Substitutions in a helical minibinder against a cupin from Janthinobacterium psychrotolerans

The starting design is an 83-residue minibinder that lays two helices across a largely helical surface of its target, a cupin from Janthinobacterium psychrotolerans. Every structure and outcome described here is a computer prediction, and none has been measured.

Target sequence: MPGWCATVGLLFEEAHMAAAGHEMLLKRLCEVLIVQLLRHALQHQLISSTALPGASDPALGKAMQAMRTHPGGKWSVAELAALCGMSRSRFARQFHAVVGCPPAQYLNSLRIARAGELLRQGKLVQDIALEVGYSNQPAFTRALRAATQLSPRDWLARNGSGLPG

Starting binder sequence: PLTPEERRERRKRRALRFLREPKEVIIDARRALRRRRREVRRRLARGPSPRDRRRLRSIELALELLSEVKDRIEILEAAVRAQ

The predicted pose of the binder on its target:
């Protein structure tokens, strides 16, 4: 039985028992589960070891964390390389070798993923566009359609079940 | 021997396959918790119970936390597909 299966089982049982401290324990078990899933992805080379903060390449981890924390930021290769203490060309090469795609492509993936989270939360498309780094709603809609071939509304219908209560 | 493009596509298919398994386990766990939530709600409709009220809050928190984990798996899937 994989460790994340056991962790899900513990979450299920803890929710049922509702003993003192259950909220704190559930939150900690969720954090453990997230780490176990990241470890699973690293073990099968789905992502680089730098996707797990502090795991194996702290320098690349700085750039990845910066992009993940602020996907709406204006990240250039020069800025990301500086965060890592590398030349532009070394950063681009090492990032691609370790992460499996260029930094610009990784950032685009994060922006689309973040937009999906915000869509499920019911945020206005114009607010989403600005938060994830586009100048306006039409620019975001074009980018989402280019990446997924769906409008924000159609994307939500296919990928989100954020149905209101 | 595989070209670089073919190697990349194989990694992509592997990644999506490996993300599906934990996602399905989480979906199944959430389904089971929703069944228990219904049972607790039925008991509470018949009368107040501090124990059942606490259990309901616990189940609802667990559902919310597992939904967050499921969303992160979906973010990884989207990142893999977008490459």
């Amino acid at each position: 039985m994989p460790g994340w299966c056991a962790t899900v089982g513990l979450l299920f049982e803890e929710a049922h028992m509702a003993a003192a401290g259950h909220e704190m324990l559930l939150k900690r078990l969720c954090e453990v589960l997230i780490v176990q899933l990241l470890r699973h992805a690293l073990q099968h080379q789905l992502i680089s070891s730098t996707a797990l903060p502090g795991a194996s390449d702290p320098a690349l981890g700085k750039a990845m964390q910066a992009m993940r924390t602020h996907p709406g930021g204006k990240w250039s290769v020069a800025e990301l390389a500086a965060l890592c203490g590398m030349s532009r060309s070394r950063f681009a090469r090492q990032f691609h070798a370790v992460v499996g795609c260029p930094p610009a492509q990784y950032l685009n993936s994060l922006r689309i993923a973040r937009a999906g989270e915000l869509l499920r939360q019911g945020k206005l498309v114009q607010d989403i566009a600005l938060e994830v780094g586009y100048s306006n709603q039409p620019a975001f809609t074009r980018a989402l359609r280019a990446a997924t071939q769906l409008s924000p509304r159609d994307w939500l219908a296919r990928n989100g079940s954020g149905l209101p209560g | 021997p595989l070209t670089p493009e073919e190697r990349r596509e194989r990694r992509k298919r592997r990644a999506l396959r490996f993300l599906r398994e934990p996602k399905e386990v989480i979906i199944d766990a959430r389904r089971a918790l929703r069944r228990r939530r219904r049972e607790v709600r039925r008991r509470l409709a018949r009368g107040p119970s501090p124990r059942d009220r606490r259990r309901l809050r616990s189940i609802e928190l667990a559902l919310e936390l597992l939904s967050e984990v499921k969303d992160r798996i979906e973010i990884l899937e989207a990142a893999v597909r977008a490459q």

The binder's first helix runs from the target's His40, His44 and Leu46, past Trp4 and Val8, to Phe12 and His16. On the second helix, Arg55 and Ser58 hydrogen-bond to the target's backbone. Further along, Leu61, Ala62, Leu65, Val69 and Ile73 meet a mostly nonpolar strip of the target that includes Leu26, Cys30, Leu33 and Leu37. Each mutant carries one substitution in the binder and is compared with the running best, initially this starting design.

1. Changing Asp71 to Glu, in the second helix, is predicted to stabilize the complex. The aspartate has no persistent contact with the target, whereas the glutamate forms a salt bridge with the target's Arg68. The charge is the same, so the gain probably comes from reach, with one more methylene bringing the carboxylate within pairing distance. This mutant becomes the running best.

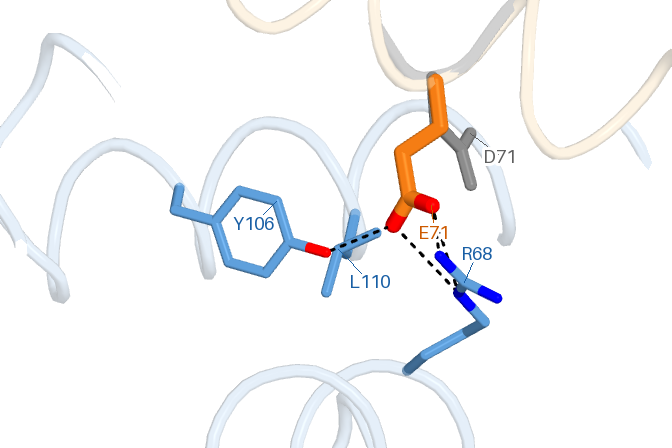
Asp71 to Glu near the target's Arg68, Tyr106 and Leu110, with the old binder laid onto the new pose; in the close-ups the old side chain is gray, the new one orange and target residues blue. In every panel, a dashed line is a polar contact in that particular model; the text goes by what most predictions agree on, which may be fewer bonds.

2. The neighboring substitution, Lys70 to Leu, leaves predicted binding essentially unchanged. The lysine makes no lasting contact, and the leucine only grazes the target's Arg120. The binder shifts its pose and brings its Ala78 against the target's Ser109, with no net benefit. A nonpolar side chain seems to find little to bury itself against here, and Lys70 stays.

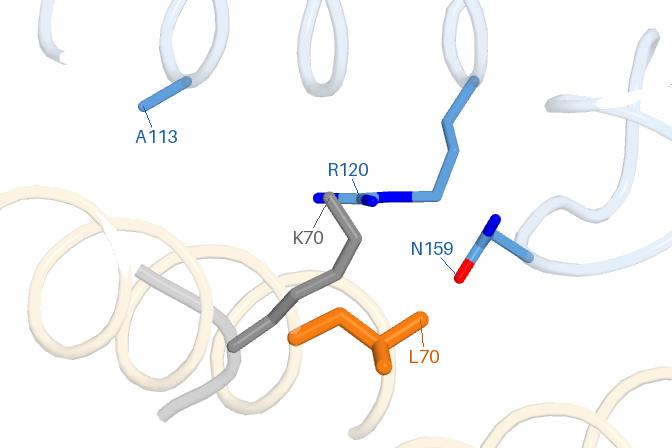
Lys70 to Leu, shown with the target's Ala113, Arg120 and Asn159.

3. With Ala62 to Phe, the binder is predicted to bind far worse. The alanine, midway along the second helix, rests against the target's Leu26, while the mutant has no reliable bound pose. A space that suits a methyl group probably cannot take an aromatic ring without forcing the helices apart, however well its nonpolar character matches. The alanine is kept.

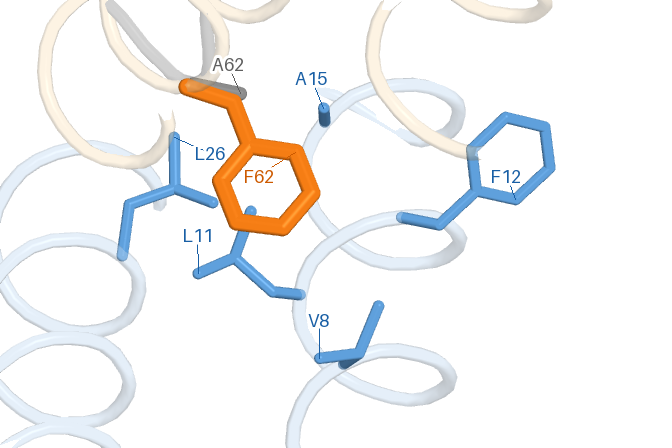
Ala62 to Phe, with the mutant laid onto the earlier design's pose, among the target's Val8, Leu11, Phe12, Ala15 and Leu26.

4. Replacing Glu74 with Thr is predicted to destabilize the complex. Both residues lie at the margin of the interface, the glutamate brushing the target's Ala113 and the threonine its Ser109. Such faint contacts do not explain the loss, although threonine's branched side chain is generally less suited to a helix. Glu74 remains.

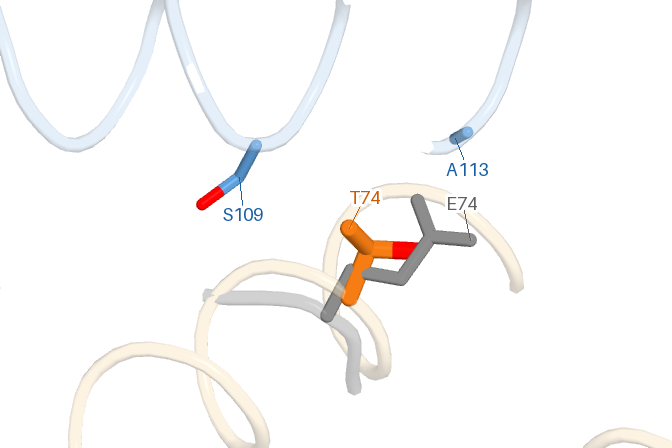
Glu74 to Thr beside the target's Ser109 and Ala113.

5. The mutant carrying Arg54 to Gln is predicted to bind about as well as the running best. Near the start of the second helix, the arginine lightly touches the target's Ala18 and His22, and the glutamine instead hydrogen-bonds to the backbone of that Ala18. An exposed hydrogen bond may gain little because it merely replaces one with water. The substitution is not carried forward.

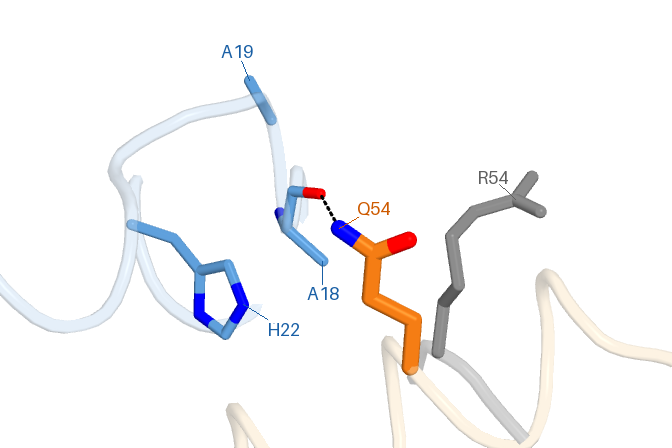
Arg54 to Gln with the target's Ala18, Ala19 and His22.

6. In the first helix, Lys23 to Tyr gives a mutant that is predicted to bind better. Neither side chain keeps any contact with the target, so the interface offers no explanation. An indirect effect is possible, perhaps from removing one positive charge from a strongly basic binder. Tyr23 joins Glu71 in the running best.

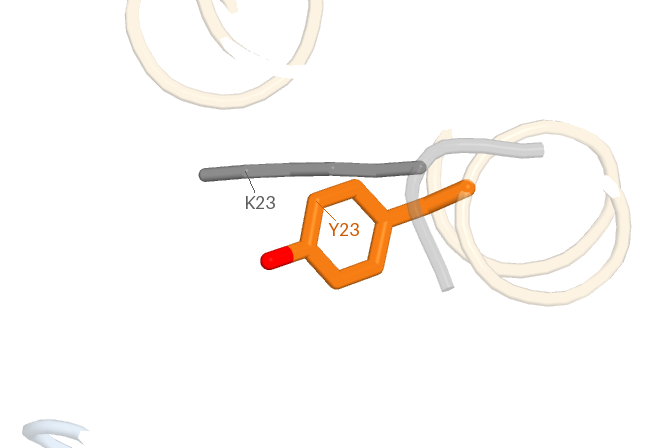
Lys23 to Tyr, with no target residue close enough to be drawn.

7. Substituting Arg55 to Thr is predicted to destabilize the complex severely. The arginine hydrogen-bonds to the backbone of the target's His16, and with threonine no dependable binding arrangement emerges. The short side chain presumably cannot span that distance, which suggests that the bond helps anchor this end of the second helix. The running best keeps its arginine.

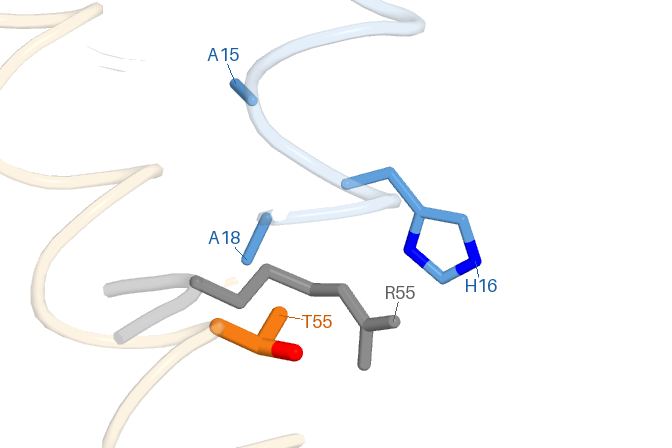
Arg55 to Thr near the target's Ala15, His16 and Ala18.

8. Near the binder's C terminus, Ala82 to Arg is predicted to make binding worse. The alanine has no regular partner, and the arginine only skims the target's Gln105 and Ser109. Elsewhere, the binder's Phe18 gains contact with the target's Leu46 but loses its backbone hydrogen bond to His40. The binder's Glu71 and Ile75 lose their packing against the target's Leu110 and Tyr106, respectively, and its Arg72 comes close to the like-charged Arg68 of the target. These scattered changes probably outweigh anything the new side chain adds, and Ala82 is retained.

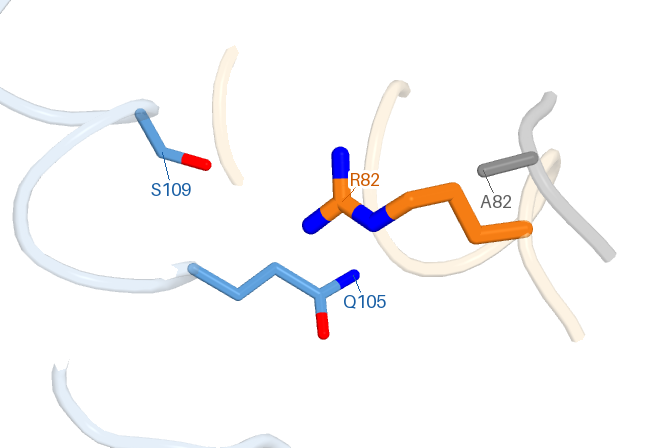
Ala82 to Arg alongside the target's Gln105 and Ser109.

9. When the substitution is Ser58 to Met, the binder is predicted to bind much worse. The serine nestles among the target's Ala15, Ala18 and His22 and hydrogen-bonds to the backbone of that Ala15. The mutant cannot be placed on the target with any certainty. Methionine both removes the hydroxyl and adds bulk in a close-fitting spot, and either could be responsible. Ser58 stays in place.

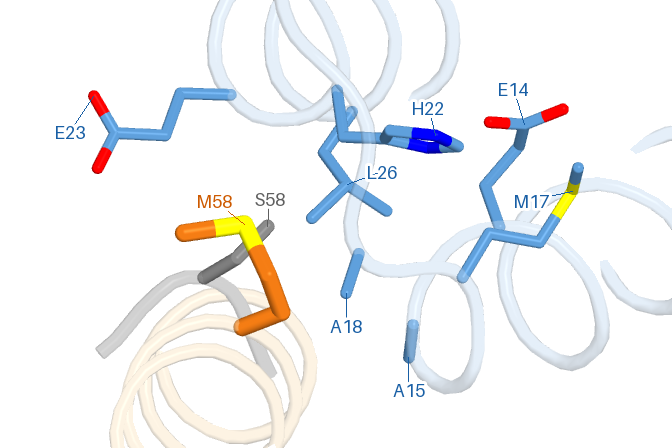
Ser58 to Met amid the target's Glu14, Ala15, Met17, Ala18, His22, Glu23 and Leu26.

10. Exchanging Phe18 for Glu, in the first helix, is predicted to stabilize the complex. The phenylalanine lies against the target's His44 and hydrogen-bonds through its own backbone to the target's His40. The glutamate preserves both interactions and adds packing and a side-chain hydrogen bond with His40. A carboxylate can accept a hydrogen bond from an imidazole, which plausibly makes it the better partner for this histidine pair. Meanwhile, the binder's Ile75 takes over from Glu71 in packing against the target's Leu110. Glu18 is carried into the running best.

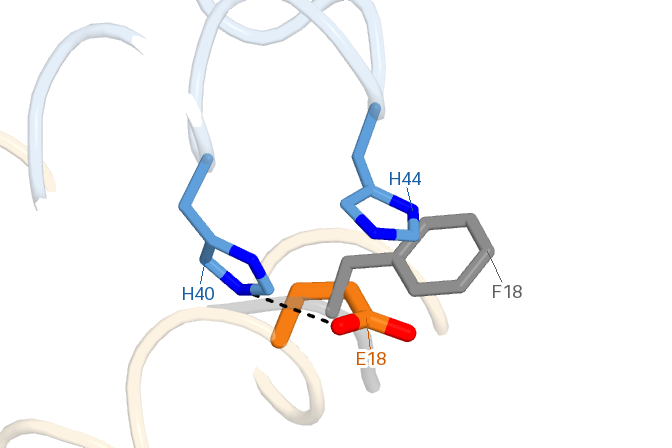
Phe18 to Glu next to the target's His40 and His44.

11. One position along, Leu19 to Thr is predicted to bind far worse. The leucine sits against the target's Leu46, which the smaller, more polar threonine hardly reaches. The binder's Arg72 also draws near the target's Arg68, a potentially repulsive pairing. The loss of nonpolar bulk at this end of the interface is a likely cause, and the leucine is kept.

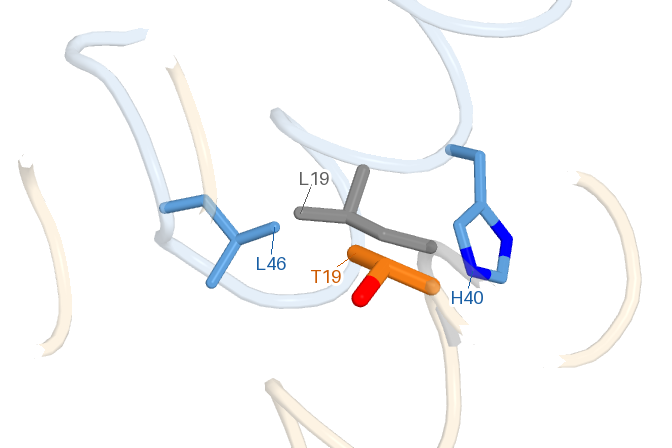
Leu19 to Thr with the target's His40 and Leu46.

12. For Arg55 to Lys, the prediction is a less stable complex. Lysine keeps the positive charge but loses the hydrogen bond to the backbone of the target's His16, making only glancing contact with that residue, Ala15 and Ala18. The binder's Glu18 and Ile75 also lose their packing against the target's His40 and Leu110, respectively. The penalty is milder than with threonine, so length or charge may count for something, but the position appears to need arginine's reach and guanidinium group together. Arg55 again stays.

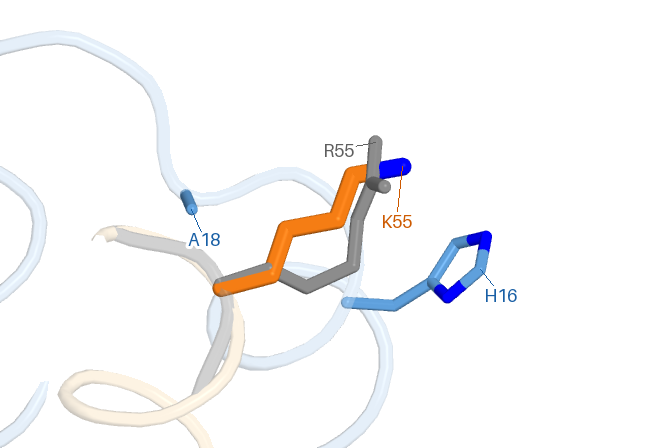
Arg55 to Lys near the target's His16 and Ala18, with the old binder laid onto the new pose.

13. The Val69 to Phe mutant is predicted to bind worse. In the nonpolar face of the second helix, the valine contacts the target's Leu33, while the phenylalanine reaches Ile34 and Leu37 as well. Touching more residues need not mean fitting better, and the ring may crowd a site that valine already fills adequately. Val69 is retained.

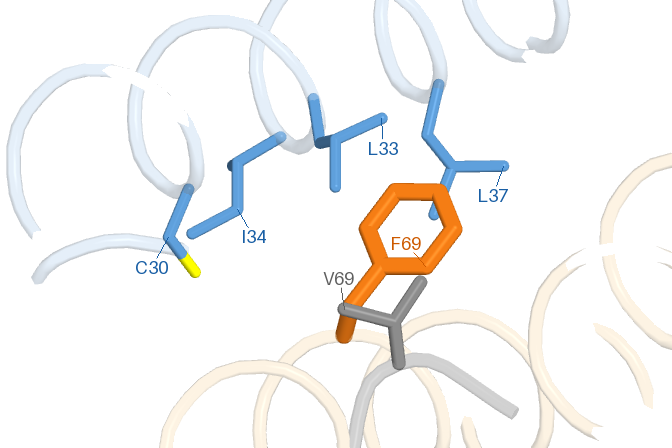
Val69 to Phe against the target's Cys30, Leu33, Ile34 and Leu37.

14. Turning Leu76 to Pro is predicted to destabilize the complex greatly. The leucine has only slight contact with the target's Ile47 and Val99, yet the mutant yields no credible pose. Proline lacks the amide hydrogen that a helix needs, so a distortion of the second helix is a likelier cause than the loss of those contacts. The leucine remains.

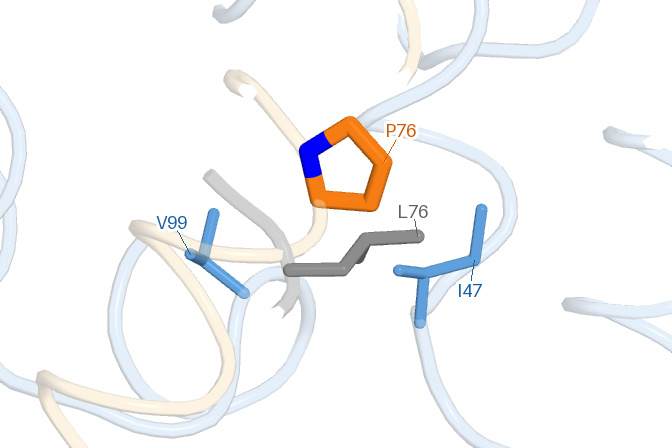
Leu76 to Pro near the target's Ile47 and Val99.

15. With Pro22 to Arg, in the first helix, the binder is predicted to bind better. The proline packs against the target's Trp4 and Leu37. The arginine stays against Trp4, trades Leu37 for His40, and forms a hydrogen bond to Trp4 through its own backbone. The surrounding contacts rearrange as well. The binder's Arg14 and Ala15 now meet the target's His44, and its Leu19 moves from the target's Leu46 to His40, while its Glu18 loses the backbone bond to His40 and the packing against His44. Removing proline may let the helix settle differently, and arginine's long side chain is well suited to lying against aromatic rings, though these effects cannot be separated. The substitution is kept.

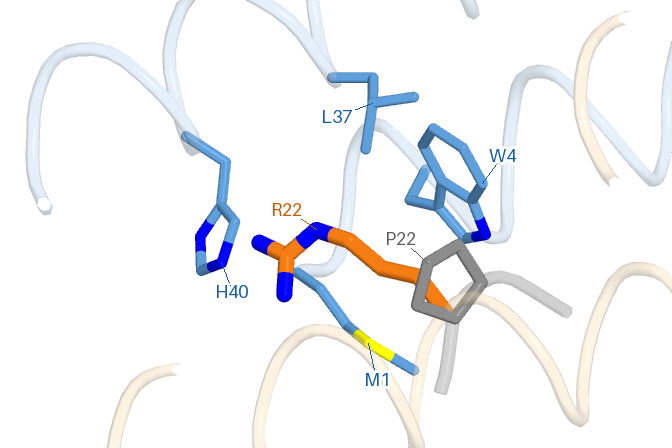
Pro22 to Arg with the target's Met1, Trp4, Leu37 and His40.

The best design overall combines Asp71 to Glu, Lys23 to Tyr, Phe18 to Glu and Pro22 to Arg. It is predicted to bind far better than the starting design, and its interface is modelled with confidence. In this complex the binder's Glu18 packs on the target's His40 and hydrogen-bonds to His44. The binder's Glu64 and Glu71 both form salt bridges with the target's Arg68, and Glu71 also hydrogen-bonds to the target's Tyr106.

Final binder sequence: PLTPEERRERRKRRALRELRERYEVIIDARRALRRRRREVRRRLARGPSPRDRRRLRSIELALELLSEVKERIEILEAAVRAQ

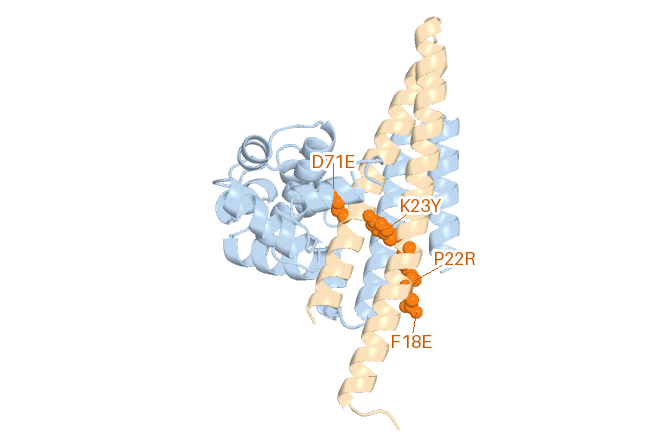
The whole final complex, with the target pale blue, the binder pale orange and the side chains that differ from the start as orange spheres.

For this target, the predictions favor a closely fitted nonpolar core with polar groups of the right length around it. On the binder's second helix, Leu61, Leu65, Leu66 and Ile73 supply aliphatic packing, with a small residue at 62 and a compact one at 69. Arginine at 55 and serine at 58 hold the target's backbone, and glutamate at 71 reaches the target's Arg68. On the first helix, Val25 and Leu33 contact the target's Trp4 and Phe12, respectively. The region around the target's Trp4, His40 and His44 is best met by glutamate at 18, leucine at 19 and arginine at 22. Tyrosine at 23 is also favored, without an evident contact. The predictions argue against bulky side chains at 58, 62 and 69, shorter ones at 19 and 55, threonine at 74, arginine at 82, and proline within the second helix.